The surface that this nanobody covered on YknY, a putative ABC transporter ATP-binding protein, was a patch of helices with adjoining loops and strands, mixing charged and nonpolar side chains. Every structure and effect on binding below came from a prediction model, so treat them as plausible guesses, not measurements.

Target sequence: MTTTTPGGPVQAVLQLKALTRVHGTGAAEVHALRGIDLDVRAGELVAVMGPSGSGKSTLLTLAGGLDHPTSGQVIVEGTDITAASRSQLAALRRRSIGYVFQDYNLIPALTAAENIALPRELDGVRAGRARKEALAALAEMGLADLADRFPDEMSGGQQQRVAIARALVGDRRLVLADEPTGALDSETGEAVLGLLRSRCDAGAAGVLVTHEPRFAAWADRVVFLRDGSVVDQTLRTGAEELLAGEGAR

Starting nanobody: QVQLVETGGGLVQTGGSLRLSCKASGRISSDYIIGWFRQAPGKERDFVAKITLYTGYATYADSVKGRFTISRDNASNMVYLLMNNLKPEDTAVYYCAARPVGSPPGFGALGYDYWGQGTQVTVSS

Numbering runs sequentially along each chain, not by an antibody scheme. All mutations were in the binder, and each mutant was built on the running best and compared with it. At the start, the binder's CDR1, CDR2 and CDR3 converged on the target's helical D201. CDR2 also covered the target's loops at A42 and G203, while CDR3 lay across its R197, A217 and W218.

The first mutant, V101R with Y112F, was expected to hurt binding badly. In CDR3, V101 had rested against the target's S198, while Y112 had no lasting contact. The mutant could not be placed with confidence. A long, positive arginine may have suited a spot near the target's R197 poorly, though Y112F could also have disturbed the loop.

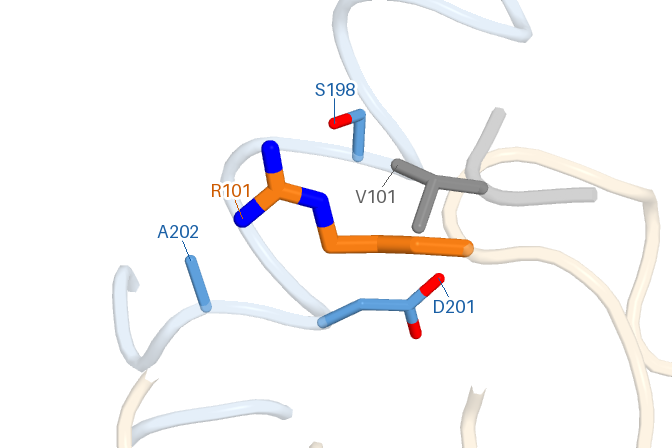
V101R near the target's S198, D201 and A202, with the old side chain gray, the new one orange and target residues blue. Each close-up shows one of several predicted models, with close polar atoms joined by dashes; the text goes by what most predictions agree on, which may be fewer bonds.

Y54M, Y57A and G106R together were expected to help. In CDR2, Y57 had covered the target's A42, G43 and G203 and hydrogen-bonded to the A42 backbone, whereas alanine only grazed D201, A202 and G203. Position 54 stayed clear of the target, and R106 in CDR3 kept the glycine's backbone hydrogen bond to the target's A217.

The binder also shifted, so that its T55 gained a hydrogen bond to the target's A202 backbone and its F107 settled against A217. Removing the bulky tyrosine may have allowed that reseating, but it was not tested alone. All three mutations were kept.

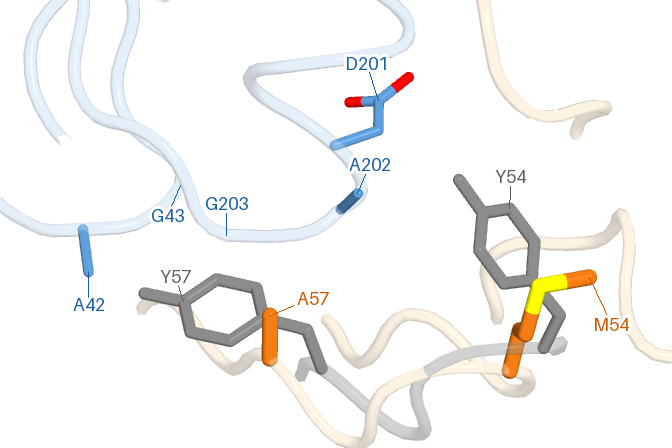
Y57A and Y54M with the target's A42, G43, D201, A202 and G203.

M54S with T55N was also expected to help, and became the running best. Position 54 still made no lasting contact. N55 kept the hydrogen bond to the target's A202 backbone but lost the threonine's packing there. Asparagine's amide is a natural partner for exposed backbone, though the contacts alone did not explain the gain.

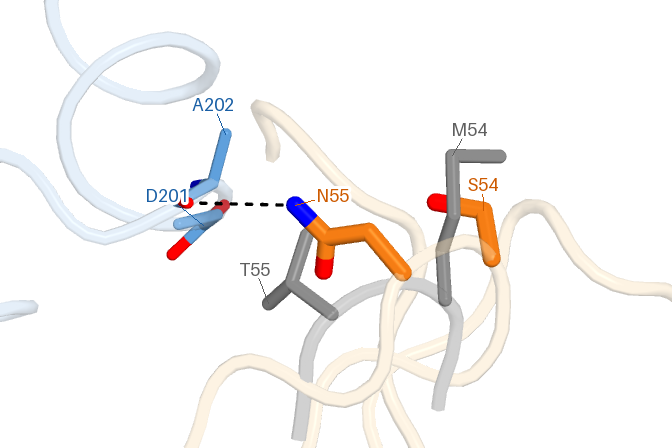
T55N and M54S beside the target's D201 and A202.

For T52K, R106P and L110Y, the expectation was a large loss of binding. T52 in CDR2 had nestled against the target's D201 and hydrogen-bonded to its backbone, R106 had paired backbones with the target's A217, and L110 had no stable contact. No reliable binding mode remained. Lysine may have been too long for the threonine's place, and proline, which restricts the backbone and lacks an amide hydrogen, could have disrupted the pairing.

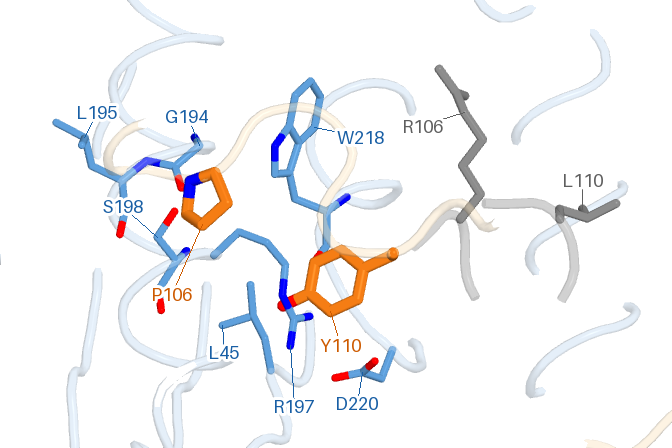
R106P and L110Y, overlaid on the earlier pose, with target residues including R197, W218 and D220.

P104V with P105I was expected to hurt severely. Both CDR3 prolines had leaned on the target's W218, with P105 also against R197, and the mutant's placement was uncertain. The replacements were still hydrophobic, so the loss probably concerned shape: proline fixes a bend in a loop and sits well against an aromatic ring.

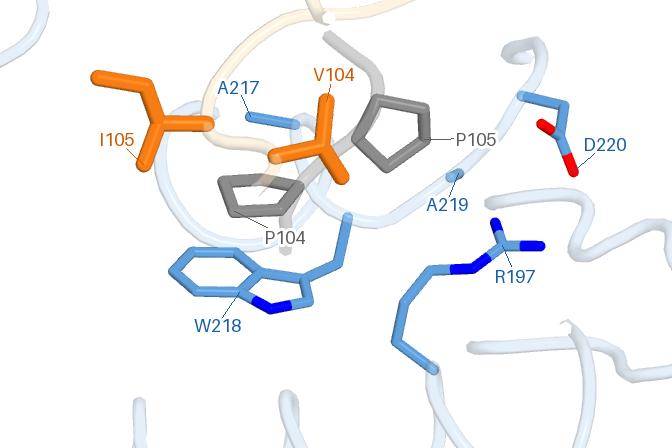
P105I and P104V, overlaid on the earlier pose, near the target's R197, A217 and W218.

The mutant carrying T59A, G102S and R106G was likewise expected to hurt a great deal. T59 in CDR2 had hydrogen-bonded to the target's A42 backbone, G102 had used its own backbone to bond to the target's D201, and R106 had paired with its A217. The model found no dependable pose. Glycine at 106 had made that same pairing originally, which pointed more toward the missing T59 hydroxyl or crowding at 102.

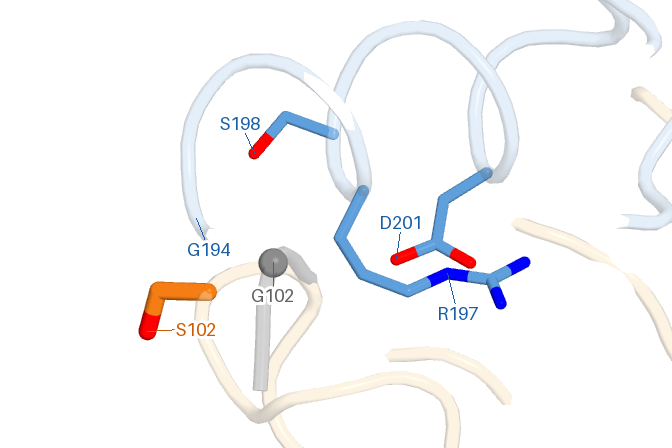
G102S, overlaid on the earlier pose, near the target's R197, S198 and D201.

S103T with G108Y was expected to make little difference. Position 103 went from brushing the target's R197 and W218 to brushing R197 and D201, and 108 traded a glancing contact with the target's D220 for one with R236. Both CDR3 positions seemed peripheral, with room even for a ring at 108. The running best stood.

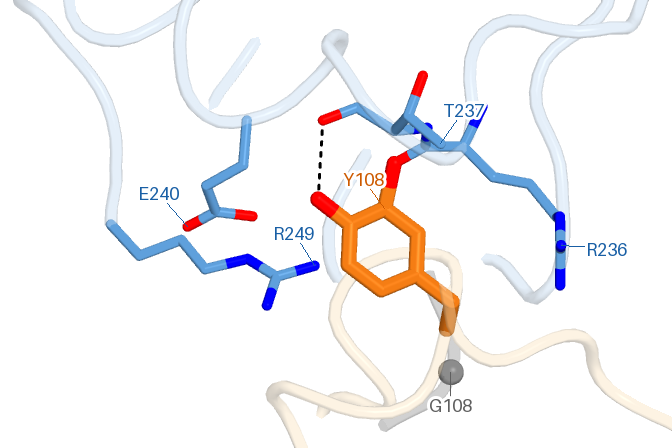
G108Y with the target's R236, T237, E240 and R249.

Binding was expected to suffer heavily from S103D with P104W. S103 had only skimmed the target's R197 and W218, while P104 had sat against W218, and the mutant had no convincing placement. Aspartate near an arginine and tryptophan near another tryptophan sound attractive, but losing the compact proline may have outweighed either benefit.

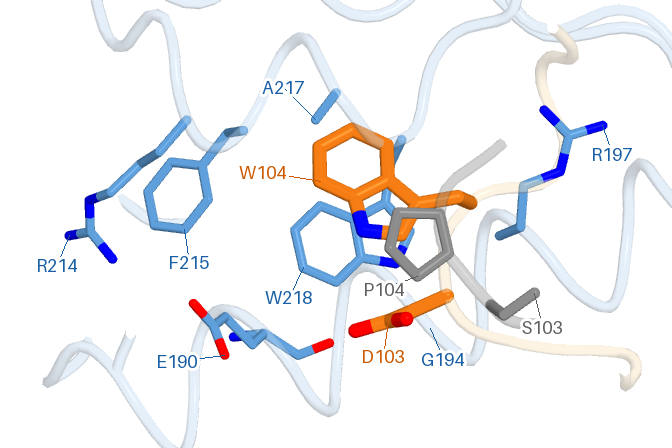
P104W and S103D, overlaid on the earlier pose, with target residues including R197 and W218.

S103T, P105S and F107Y were expected to help. T103 remained at the fringe of the target's R197 and W218. S105 kept the proline's contact with R197 and exchanged packing on W218 for a hydrogen bond between their backbones, while also touching and hydrogen-bonding to the target's D220. Unlike proline, serine offers both a backbone NH and a hydroxyl.

At 107, the ring stayed on the target's A216, A217 and V222, traded A239 and L243 for R236, and gained a backbone pairing with A219. Closer backbone pairing along this stretch plausibly outweighed the loss of a salt bridge between the binder's K50 and the target's D201, although no mutation could be credited alone. All three were carried forward.

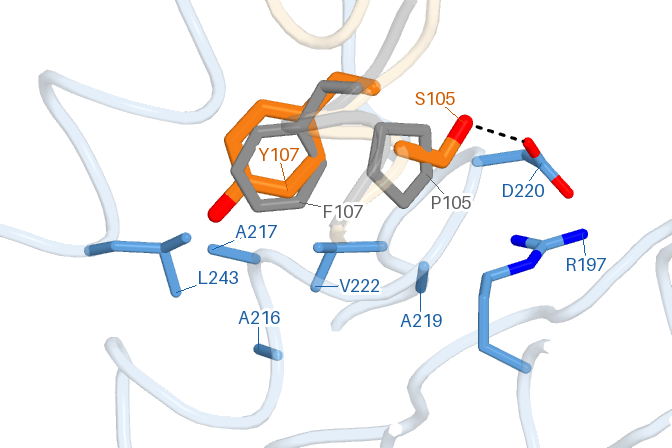
F107Y and P105S with target residues including R197, A217, A219, D220 and V222.

T52R, R99M and T103V were expected to do serious harm. T52 had bonded to the backbone of the target's D201, R99 in CDR3 had formed a salt bridge with its side chain, and T103 had been marginal. The pose became unreliable. Methionine removed a positive charge close to the target's R197, but it also gave up the salt bridge, and arginine at 52 was probably too large.

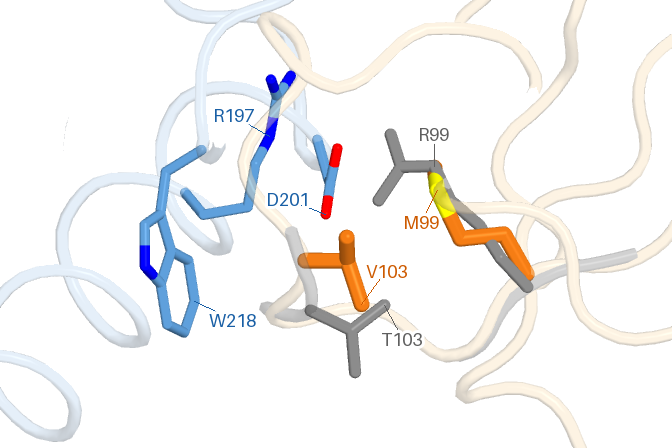
R99M and T103V, overlaid on the earlier pose, with the target's R197, D201 and W218.

With P104Y and G108Q, binding was expected to be hurt substantially. P104 had lain against the target's W218 and G108 had only grazed its D220, and the mutant could not be positioned reliably. Since 108 had earlier accepted tyrosine, losing the proline was the likelier cause.

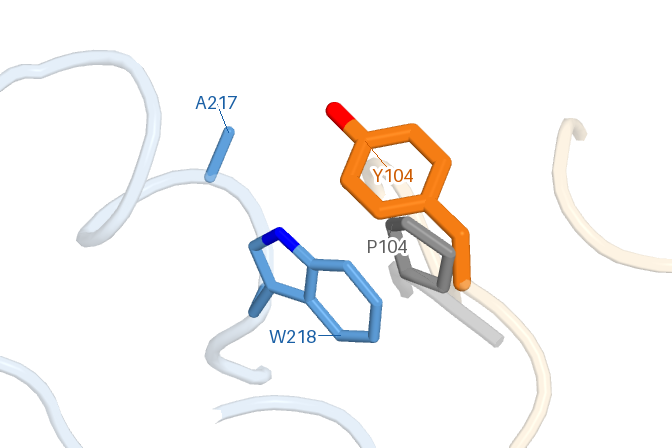
P104Y beside the target's A217 and W218.

A58W, G102I and S105L were expected to hurt sharply as well. A58 in CDR2 had been just within reach of the target's A42, G102 had bonded to its D201, and S105 to its W218 and D220. No trustworthy complex emerged. Each mutation added hydrophobic bulk where a small residue had sat, and leucine had no hydroxyl to offer D220.

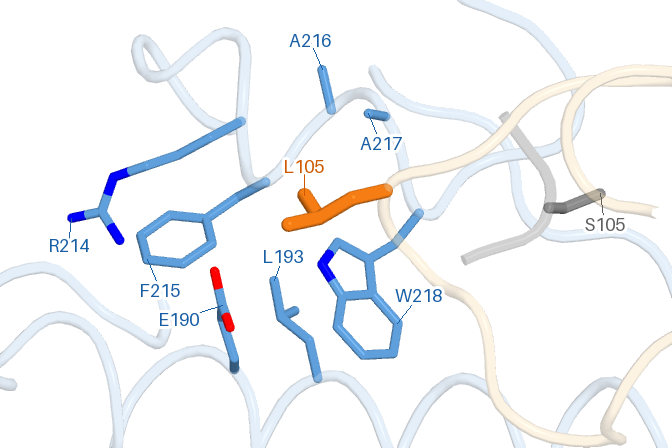
S105L, overlaid on the earlier pose, with target residues including A216, A217 and W218.

A large drop in binding was expected from V101L, Y107M and A109Q. V101 had touched the target's S198, Y107 had spread over its A216, A217, V222 and R236, and A109 had no persistent contact. The mutant's position was uncertain. Flexible methionine may have replaced a flat ring poorly, and leucine may have been too long at 101.

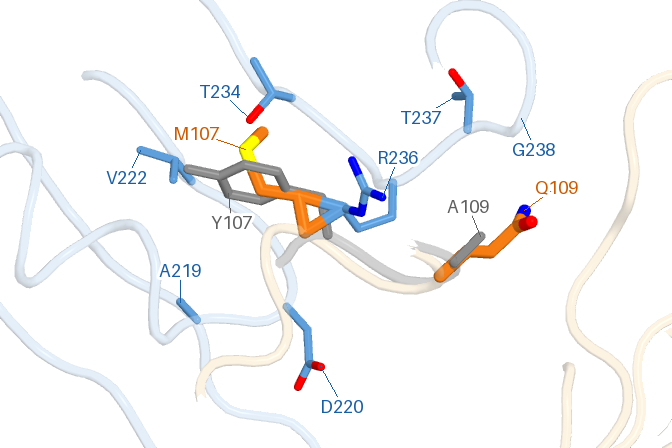
Y107M and A109Q with target residues including A219, D220, V222 and R236.

N55Y with A109N was expected to hurt considerably. Here a pose survived, with Y55 resting on the target's A202 but lacking the asparagine's hydrogen bond to its backbone. Position 109 stayed out of contact. That suggested the hydrogen bond was worth more than added packing, though an indirect effect of A109N remained possible.

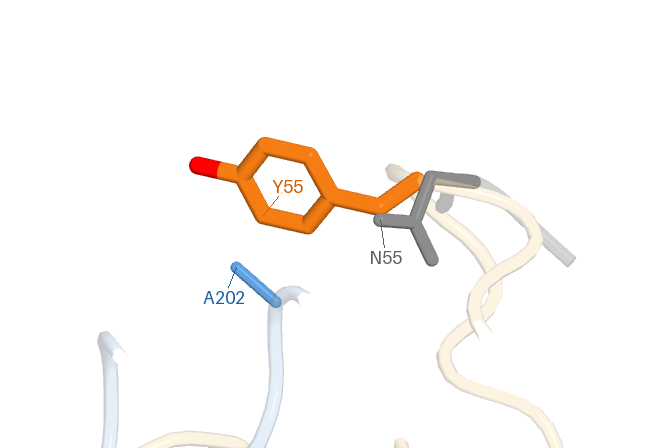
N55Y beside the target's A202.

N55F, P104I and A109Q were also expected to do major damage. N55 had bonded to the target's A202 backbone and P104 had met its W218, while A109 had no stable partner. The model could not settle on a placement. Phenylalanine's ring could not make that hydrogen bond and isoleucine lacked proline's bend, so either might have been responsible.

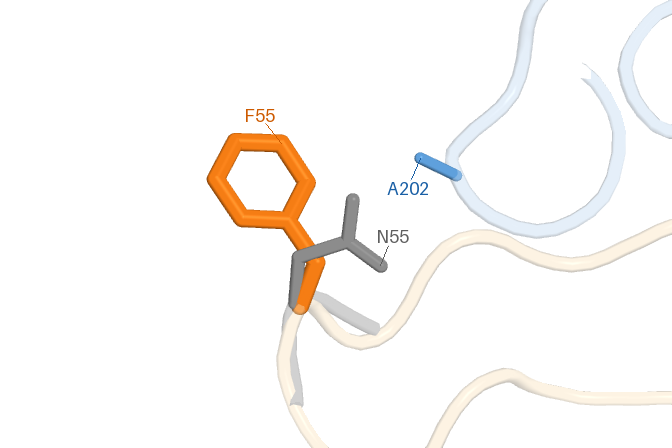
N55F, overlaid on the earlier pose, beside the target's A202.

The expected effect of I33V, T52Y and Y107F was to hurt binding greatly. I33 in CDR1 and T52 had both pressed against the target's D201, and Y107 had covered the patch around its A217 and V222. No credible pose was found. Phenylalanine had served at 107 in earlier designs, so suspicion fell more on the changes around D201, especially the bulky tyrosine.

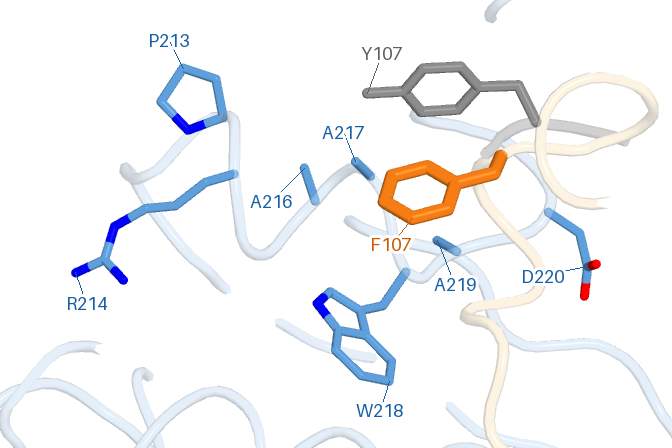
Y107F, overlaid on the earlier pose, with target residues including A216, A217 and A219.

The best design overall carried Y54S, T55N, Y57A, S103T, P105S, G106R and F107Y. It had a confidently modelled interface and was predicted to bind far better than the starting nanobody.

Final sequence: QVQLVETGGGLVQTGGSLRLSCKASGRISSDYIIGWFRQAPGKERDFVAKITLSNGAATYADSVKGRFTISRDNASNMVYLLMNNLKPEDTAVYYCAARPVGTPSRYGALGYDYWGQGTQVTVSS

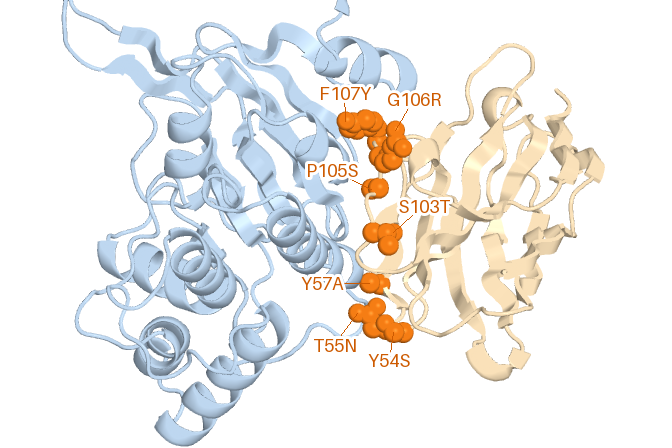
The final complex, with the target pale blue, the binder pale orange and side chains that differ from the start as orange spheres.

For this target, the predictions favored surrounding its D201 with the binder's I33, a small polar T52, a salt-bridging R99 and a glycine at 102, with compact V101 on the target's neighboring S198. They favored modest polar side chains at binder positions 55 and 59 to reach the target's A202 and A42 backbones. In the final model, the binder's framework added D62 against the target's R41, and Y60 and K65 against its Q11, though these went untested.

Along CDR3, the favored arrangement was proline at 104 on the target's W218, serine at 105 by its D220, and an aromatic ring at 107 over its A216, A217 and V222, with the backbone of binder residues 105 to 107 pairing with the target's 217 to 219. The predictions argued against bulk at binder positions 52, 101 and 102, rings at 55, proline at 106 and any replacement of P104, with the caution that all of these were tried alongside other mutations.